The target is the Cys-tRNA(Pro)/Cys-tRNA(Cys) deacylase of an Erysipelotrichaceae bacterium.

Target sequence: MDKTNALRILDKAKIPYTLHTYESDGIALDAIEVSHRIHESIDKVYKTLIGVGASKRYIVLVINGADEVDLKKAALFLNEKNLELIPVLSLLSVSGYVRGGCSPVGMKKQFTTVFDEKILNLDRVIVSAGRIGLQMELESKTLIACVDGKVADLVKTKAFI

Starting binder: SEELKEVEKLYEEIEEELFKLDVPEDEVKEILEKAQNLYEEGVDKKELKEIFKKLKEIIKKMKENPEKKEKYLKEMREKLDELQKKHREEKQ

Structure prediction before any mutation:
Amino acid sequence: MDKTNALRILDKAKIPYTLHTYESDGIALDAIEVSHRIHESIDKVYKTLIGVGASKRYIVLVINGADEVDLKKAALFLNEKNLELIPVLSLLSVSGYVRGGCSPVGMKKQFTTVFDEKILNLDRVIVSAGRIGLQMELESKTLIACVDGKVADLVKTKAFI
Amino acid sequence: SEELKEVEKLYEEIEEELFKLDVPEDEVKEILEKAQNLYEEGVDKKELKEIFKKLKEIIKKMKENPEKKEKYLKEMREKLDELQKKHREEKQ
């Protein structure tokens, strides 16, 4: 198996990372299940979403796997009239990655990328390495810098019990 | 819409079944890209649903005859190419 585009970029930049693998039988798993299979806290496992703004630009949104994106917060931060998630039928053509293997690193084009601000509470973060069953763990500030990322509050407020 | 959700579900099932059959990632991506091109070119969602159901039938045959995997992958690509050609000719 060849390295993914995400891993090639990290290697070329000499950015250190740790790989986590898990068996999925080719099925895209949600991030909570991924965290269990790689034996890591869900607090460290982040998922990558792609939206399209009213301006027609694509926006990469990276949030904790247990969180739900707040598209209104994201649109406001980005000065977009509105923001919608792209359909799965557009993911491969836009990003170059399949569902369940979408890395914030190494997409087809450089898109505006925004990380949820909770990532600032982490020294290290785990995101897709660009293939189903493959996660990469690296320093959070290095990941953000690698993709020239912005940081904002992107997630819906959870109810407290 | 409900029709788009049905099309997306069939697409996701095709993707999953191809990976479960250990089809190389590049060949899976080639089929998926052709399917996405039909969507992007505006092929009717009923036609997309119909062609995706045909692809699932081909995948069923591939499961039954794994030694003929490349033959069935070629058949899937040809079905998608045929619909694309038909669609483009109708737009001319």

Every structure and binding change here comes from a computer model, and none has been measured.

## Step 1: K29->G

Q: How does the K29->G variant bind compared with the template, our best design so far?

A: It is predicted to bind far more weakly. K29, on the binder's second helix, rests against target L92 and V98 and hydrogen-bonds to the backbone of G96. With glycine, the model cannot place the binder reliably. Losing that side chain probably costs an anchor, and glycine may also loosen the helix.

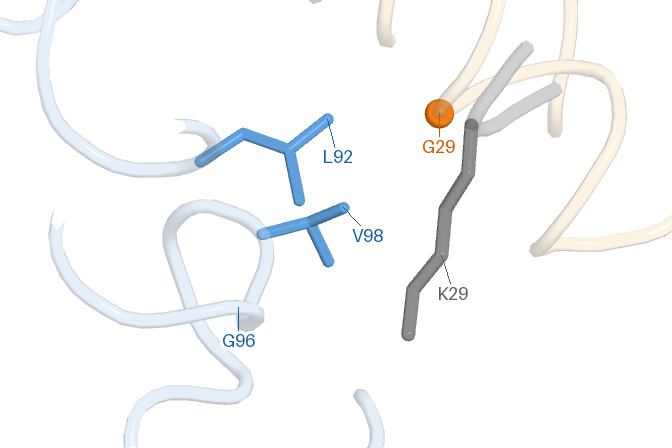
K29->G beside target L92, G96 and V98, with the old side chain gray, the new one orange and the target's residues blue. These views use one predicted model apiece and draw its polar contacts as dashes; the text counts only contacts that most of the models share.

## Step 2: F19->T

Q: Does F19->T improve binding, or is it a liability?

A: It is a large predicted liability. The ring of F19, on the first helix, lies against target G26, V98 and I132. Threonine yields no trustworthy complex, plausibly because it is too small and polar to cover this greasy patch.

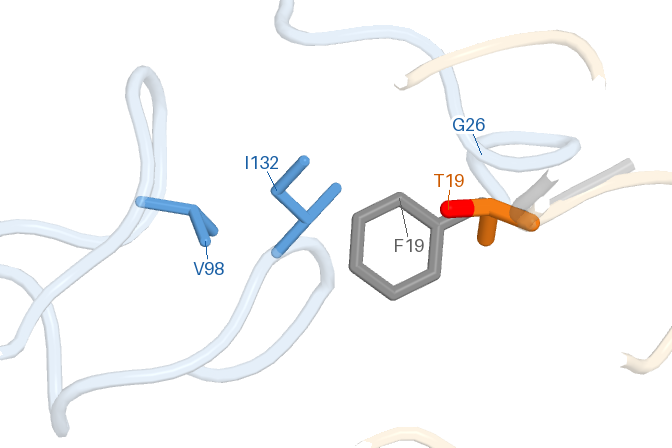
F19->T with target G26, V98 and I132.

## Step 3: Q36->R

Q: Is Q36->R predicted to be an improvement on the template?

A: No, it is a big setback. From the second helix, Q36 touches target L89, S90 and L92 and hydrogen-bonds to the backbone of L89 and S93. Arginine leaves the binder's position uncertain, suggesting that a long, positive side chain fits poorly here.

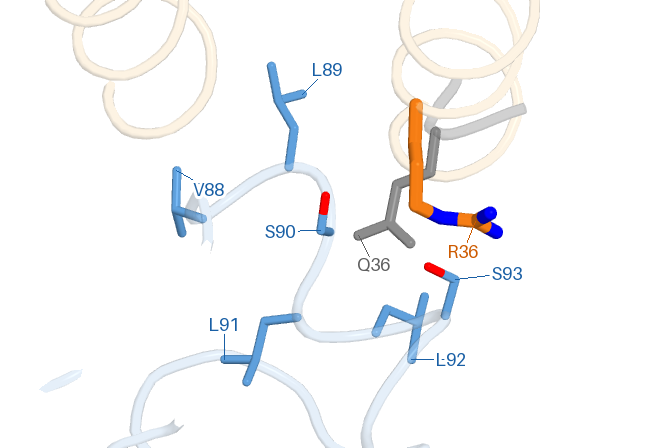
Q36->R with target residues V88 through S93.

## Step 4: E15->W

Q: How does the E15->W variant compare with the template?

A: Its modelled binding is weaker. E15, on the first helix, makes a salt bridge with target R99 and a hydrogen bond to its backbone. Tryptophan trades both for packing against V98, R99 and I132, while binder E12, F19 and K29 each lose a contact. The bulk seems to disturb its neighbours.

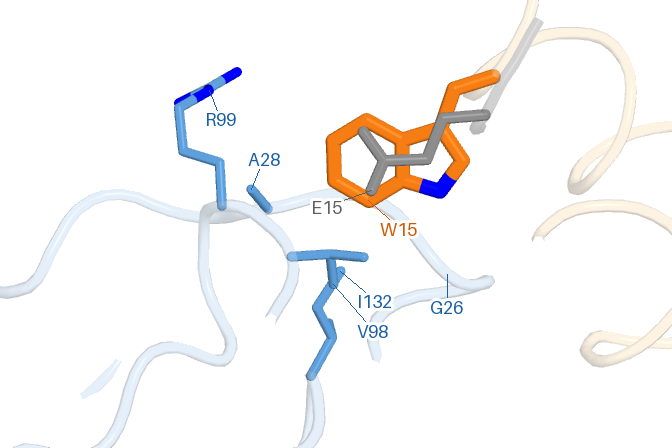
E15->W among target G26, A28, V98, R99 and I132.

## Step 5: Q36->E

Q: Does Q36->E help binding or hurt it?

A: It greatly improves predicted binding and becomes the template. Glutamate keeps glutamine's packing but now hydrogen-bonds to the backbone of target L92 and S93, and to the S93 side chain. A carboxylate is a good acceptor for backbone NH groups and hydroxyls, which likely outweighs losing the bonds from binder 36 to the L89 backbone and from binder E15 to the R99 backbone.

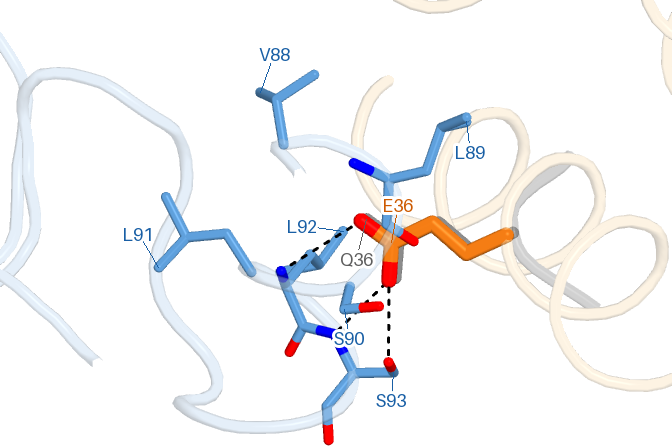
Q36->E with target residues V88 through S93.

## Step 6: E12->I

Q: Is E12->I expected to improve on the template?

A: Yes, it is an improvement, and it carries forward. On the first helix, E12 leans on target V88 and R99 and forms a salt bridge with the latter. Isoleucine gives up the bridge but touches both residues. A nonpolar side chain may better suit the valine and the arginine's hydrocarbon stem.

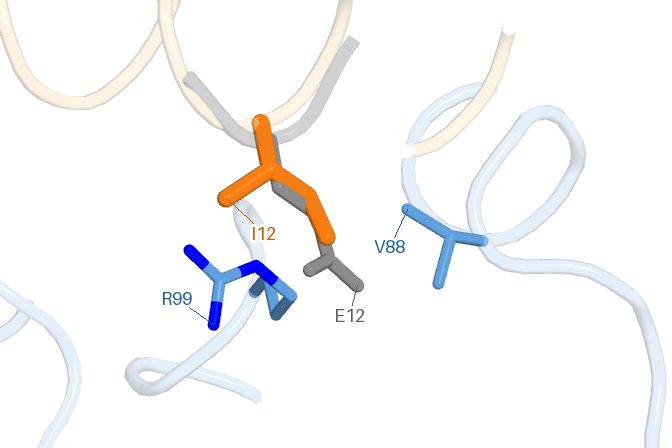
E12->I with target V88 and R99.

## Step 7: E25->W

Q: How does the E25->W variant bind relative to the template?

A: The model has it binding much more weakly. E25, on the second helix, pairs its charge with target R131. Tryptophan settles against V98 instead, and binder K29 loses its hold on V98 and the G96 backbone. The ring apparently sacrifices a salt bridge and displaces a useful neighbour.

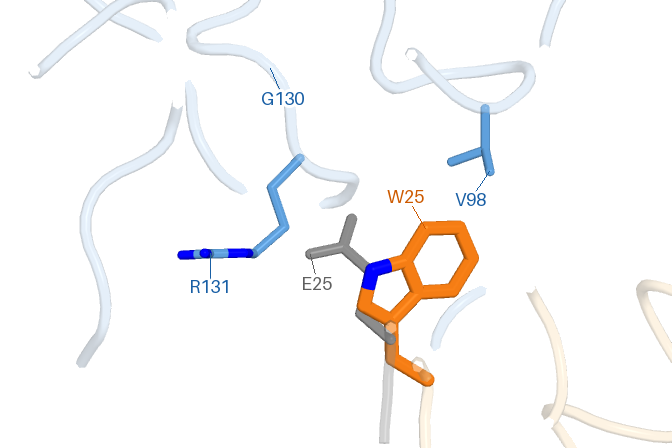
E25->W near target V98, G130 and R131.

## Step 8: D22->G

Q: Is D22->G a benefit or a liability?

A: Neither; it is neutral in the prediction, so D22 stays. This position lies in the loop between the binder's first two helices, where neither residue keeps up any contact with the target.

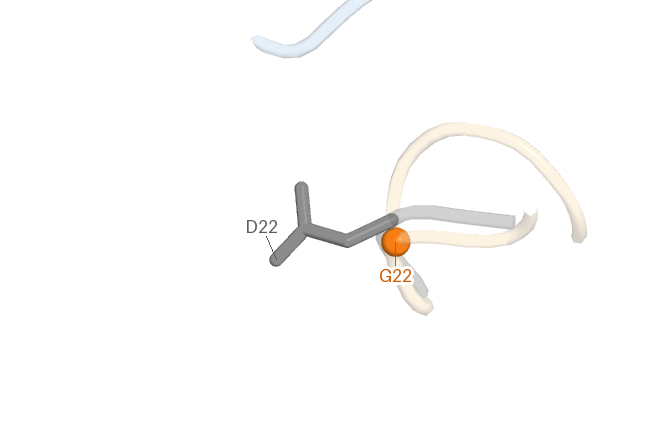
D22->G, with no target residue close enough to draw.

## Step 9: E40->L

Q: Is E40->L predicted to beat the template?

A: No, the two are roughly equal, and E40 stays. In this template E40, on the second helix, has no lasting contact, and leucine only grazes target S90 and S93. Elsewhere, binder E8 and E15 gain packing, and E33 swaps its contact with target L92 for a salt bridge to K108, with no evident net benefit.

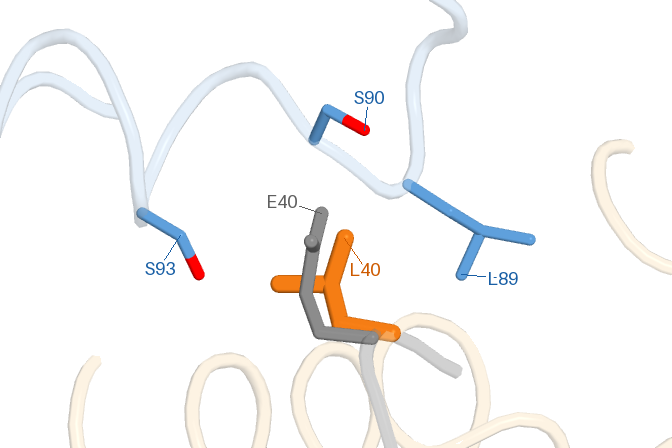
E40->L near target L89, S90 and S93.

## Step 10: E15->Q, E16->D and K91->N

Q: How does a variant with E15->Q, E16->D and K91->N compare with the template?

A: It is predicted to bind more tightly, and all three substitutions join the template. Q15 replaces a salt bridge to target R99 with a hydrogen bond to its backbone. Next door, the shorter D16 also drops a bridge to R99 but still touches target I27. Position 91, on the binder's fourth helix, has no regular contact before or after. This step alone cannot divide the credit.

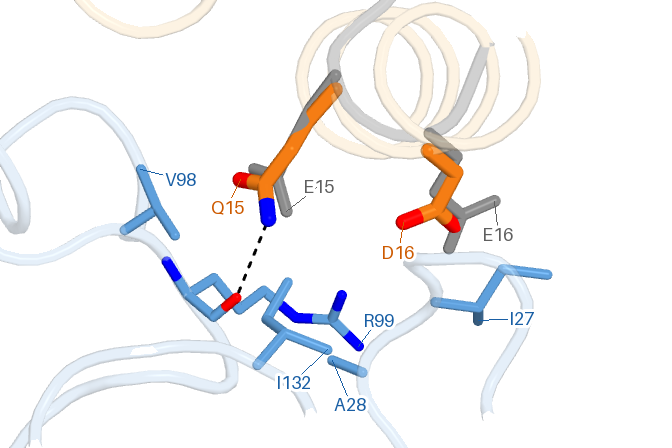
E15->Q and E16->D with target I27, A28, V98, R99 and I132.

## Step 11: Q15->E

Q: Does Q15->E improve binding, or is it a liability?

A: It is a computed liability. Glutamate packs against target R99 and restores the salt bridge, but the backbone hydrogen bond disappears. Because only this position reverts, the result shows that the model prefers glutamine in this setting, perhaps for that bond.

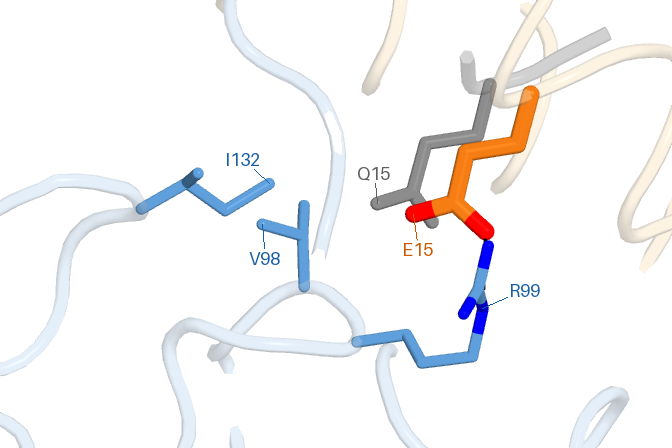
Q15->E with target V98, R99 and I132.

## Step 12: Y39->E

Q: Is Y39->E expected to be an improvement?

A: No, it is a setback. Y39, on the second helix, covers target P87 and L89. Glutamate reaches only L89, and binder D16 loses touch with target I27. A broad ring probably suits this nonpolar surface better than a charge does.

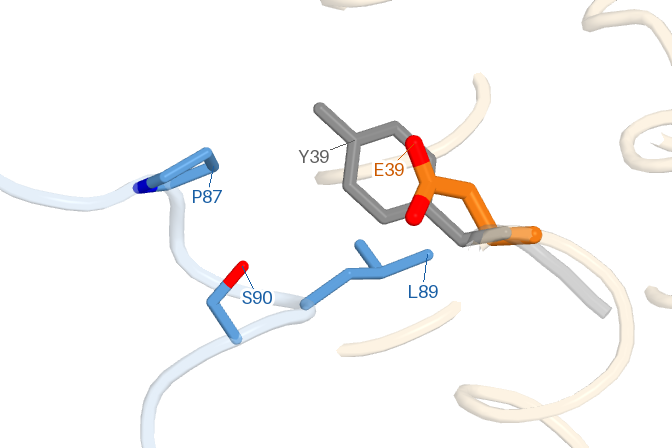
Y39->E with target P87, L89 and S90.

## Step 13: Q15->L

Q: How does the Q15->L variant bind compared with the template?

A: It binds more weakly in the model. Leucine merely brushes target V98 and R99, and binder L32 slips off target L92. Like tryptophan and glutamate in their steps, leucine lacks the bond to the R99 backbone, which strengthens the case that this bond matters.

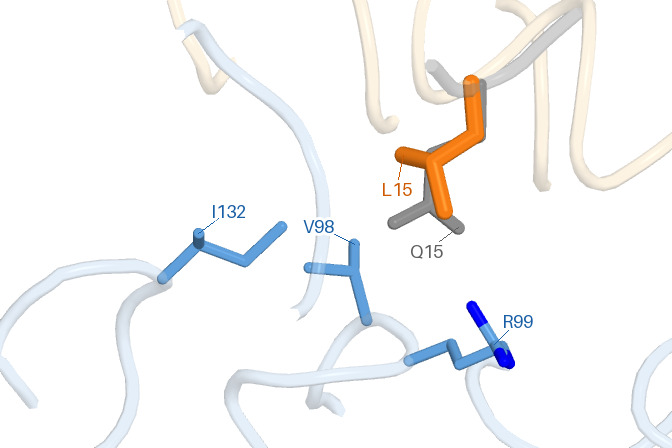
Q15->L with target V98, R99 and I132.

## Step 14: K20->E, E36->L and E40->Y

Q: Together, do K20->E, E36->L and E40->Y help or hurt?

A: They are a large predicted liability. Position 20, on the first helix, touches target I27 either way. Y40 keeps the hydrogen bond that E40 makes to target S93 in this template, packs against that serine and bonds to the L89 backbone. L36, however, loses all of glutamate's hydrogen bonds and touches only L89, while binder E8, Y39 and F52 each shed a contact. Position 36 is the likeliest cause, though it is not isolated here.

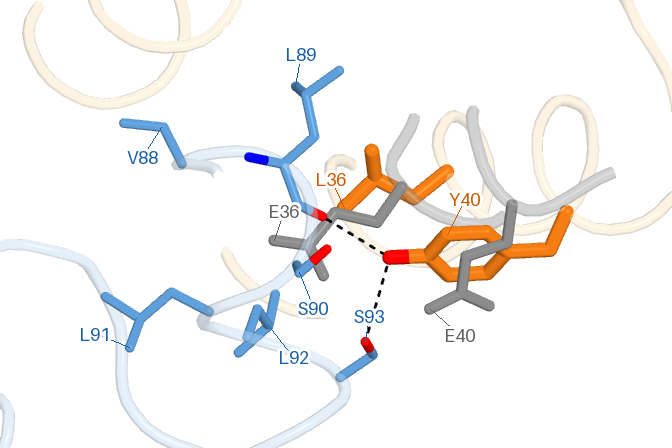
E36->L and E40->Y with target residues V88 through S93.

## Step 15: E36->K

Q: Is E36->K predicted to improve on the template?

A: No, it falls far behind. Lysine cannot accept hydrogen bonds as glutamate does, and it retains only a contact with target S93. Binder Q15 gains packing on target V98, but E33 and Y39 lose L92 and P87, respectively. As with arginine, positive charge appears ill suited to this site.

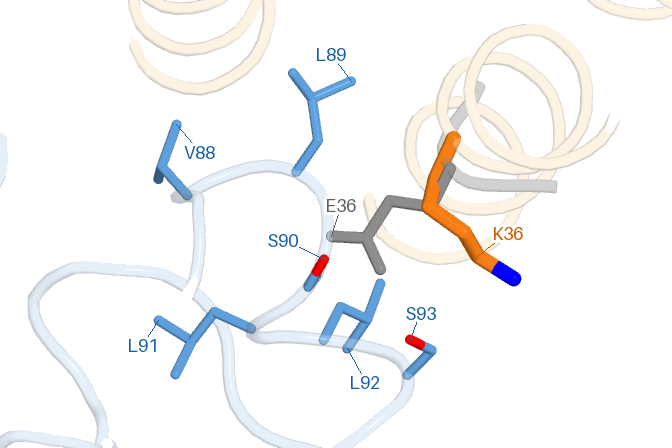
E36->K with target residues V88 through S93.

## The overall best design

The best design is the template from step 10, carrying E12->I, E15->Q, E16->D, Q36->E and K91->N. Its interface is modelled with confidence, and its predicted binding is far better than the starting binder's.

Final binder: SEELKEVEKLYIEIQDELFKLDVPEDEVKEILEKAENLYEEGVDKKELKEIFKKLKEIIKKMKENPEKKEKYLKEMREKLDELQKKHREENQ

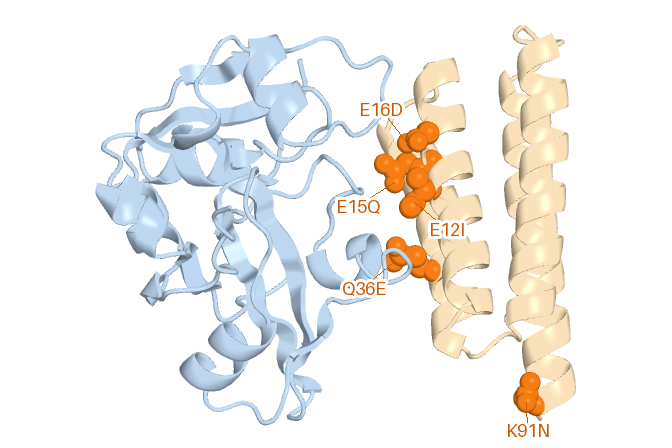
The final complex, with the target pale blue, the binder pale orange and the side chains that differ from the start as orange spheres.

## What this target wants

The predictions favor a binder whose first two helices pair nonpolar packing with well-placed hydrogen bonds. The largest gain comes from glutamate at binder position 36, bonding to target L92 and S93. Glutamine is preferred at 15, where it reaches the target's R99 backbone, and isoleucine beats glutamate at 12. Salt bridges to R99 appear dispensable.

They also favor keeping the binder's aromatic F19 against target V98 and I132, Y39 over P87 and L89, the long K29 beside G96, and the acidic E25 opposite R131. Binder Y11 and F52 also cover target L89 but are untested, while the single substitutions at 22 and 40 make little difference.

In the model, the things to avoid on the binder are positive charge at 36, greasy side chains at 15, tryptophan at 25, glutamate at 39, and much smaller residues at 19 or 29.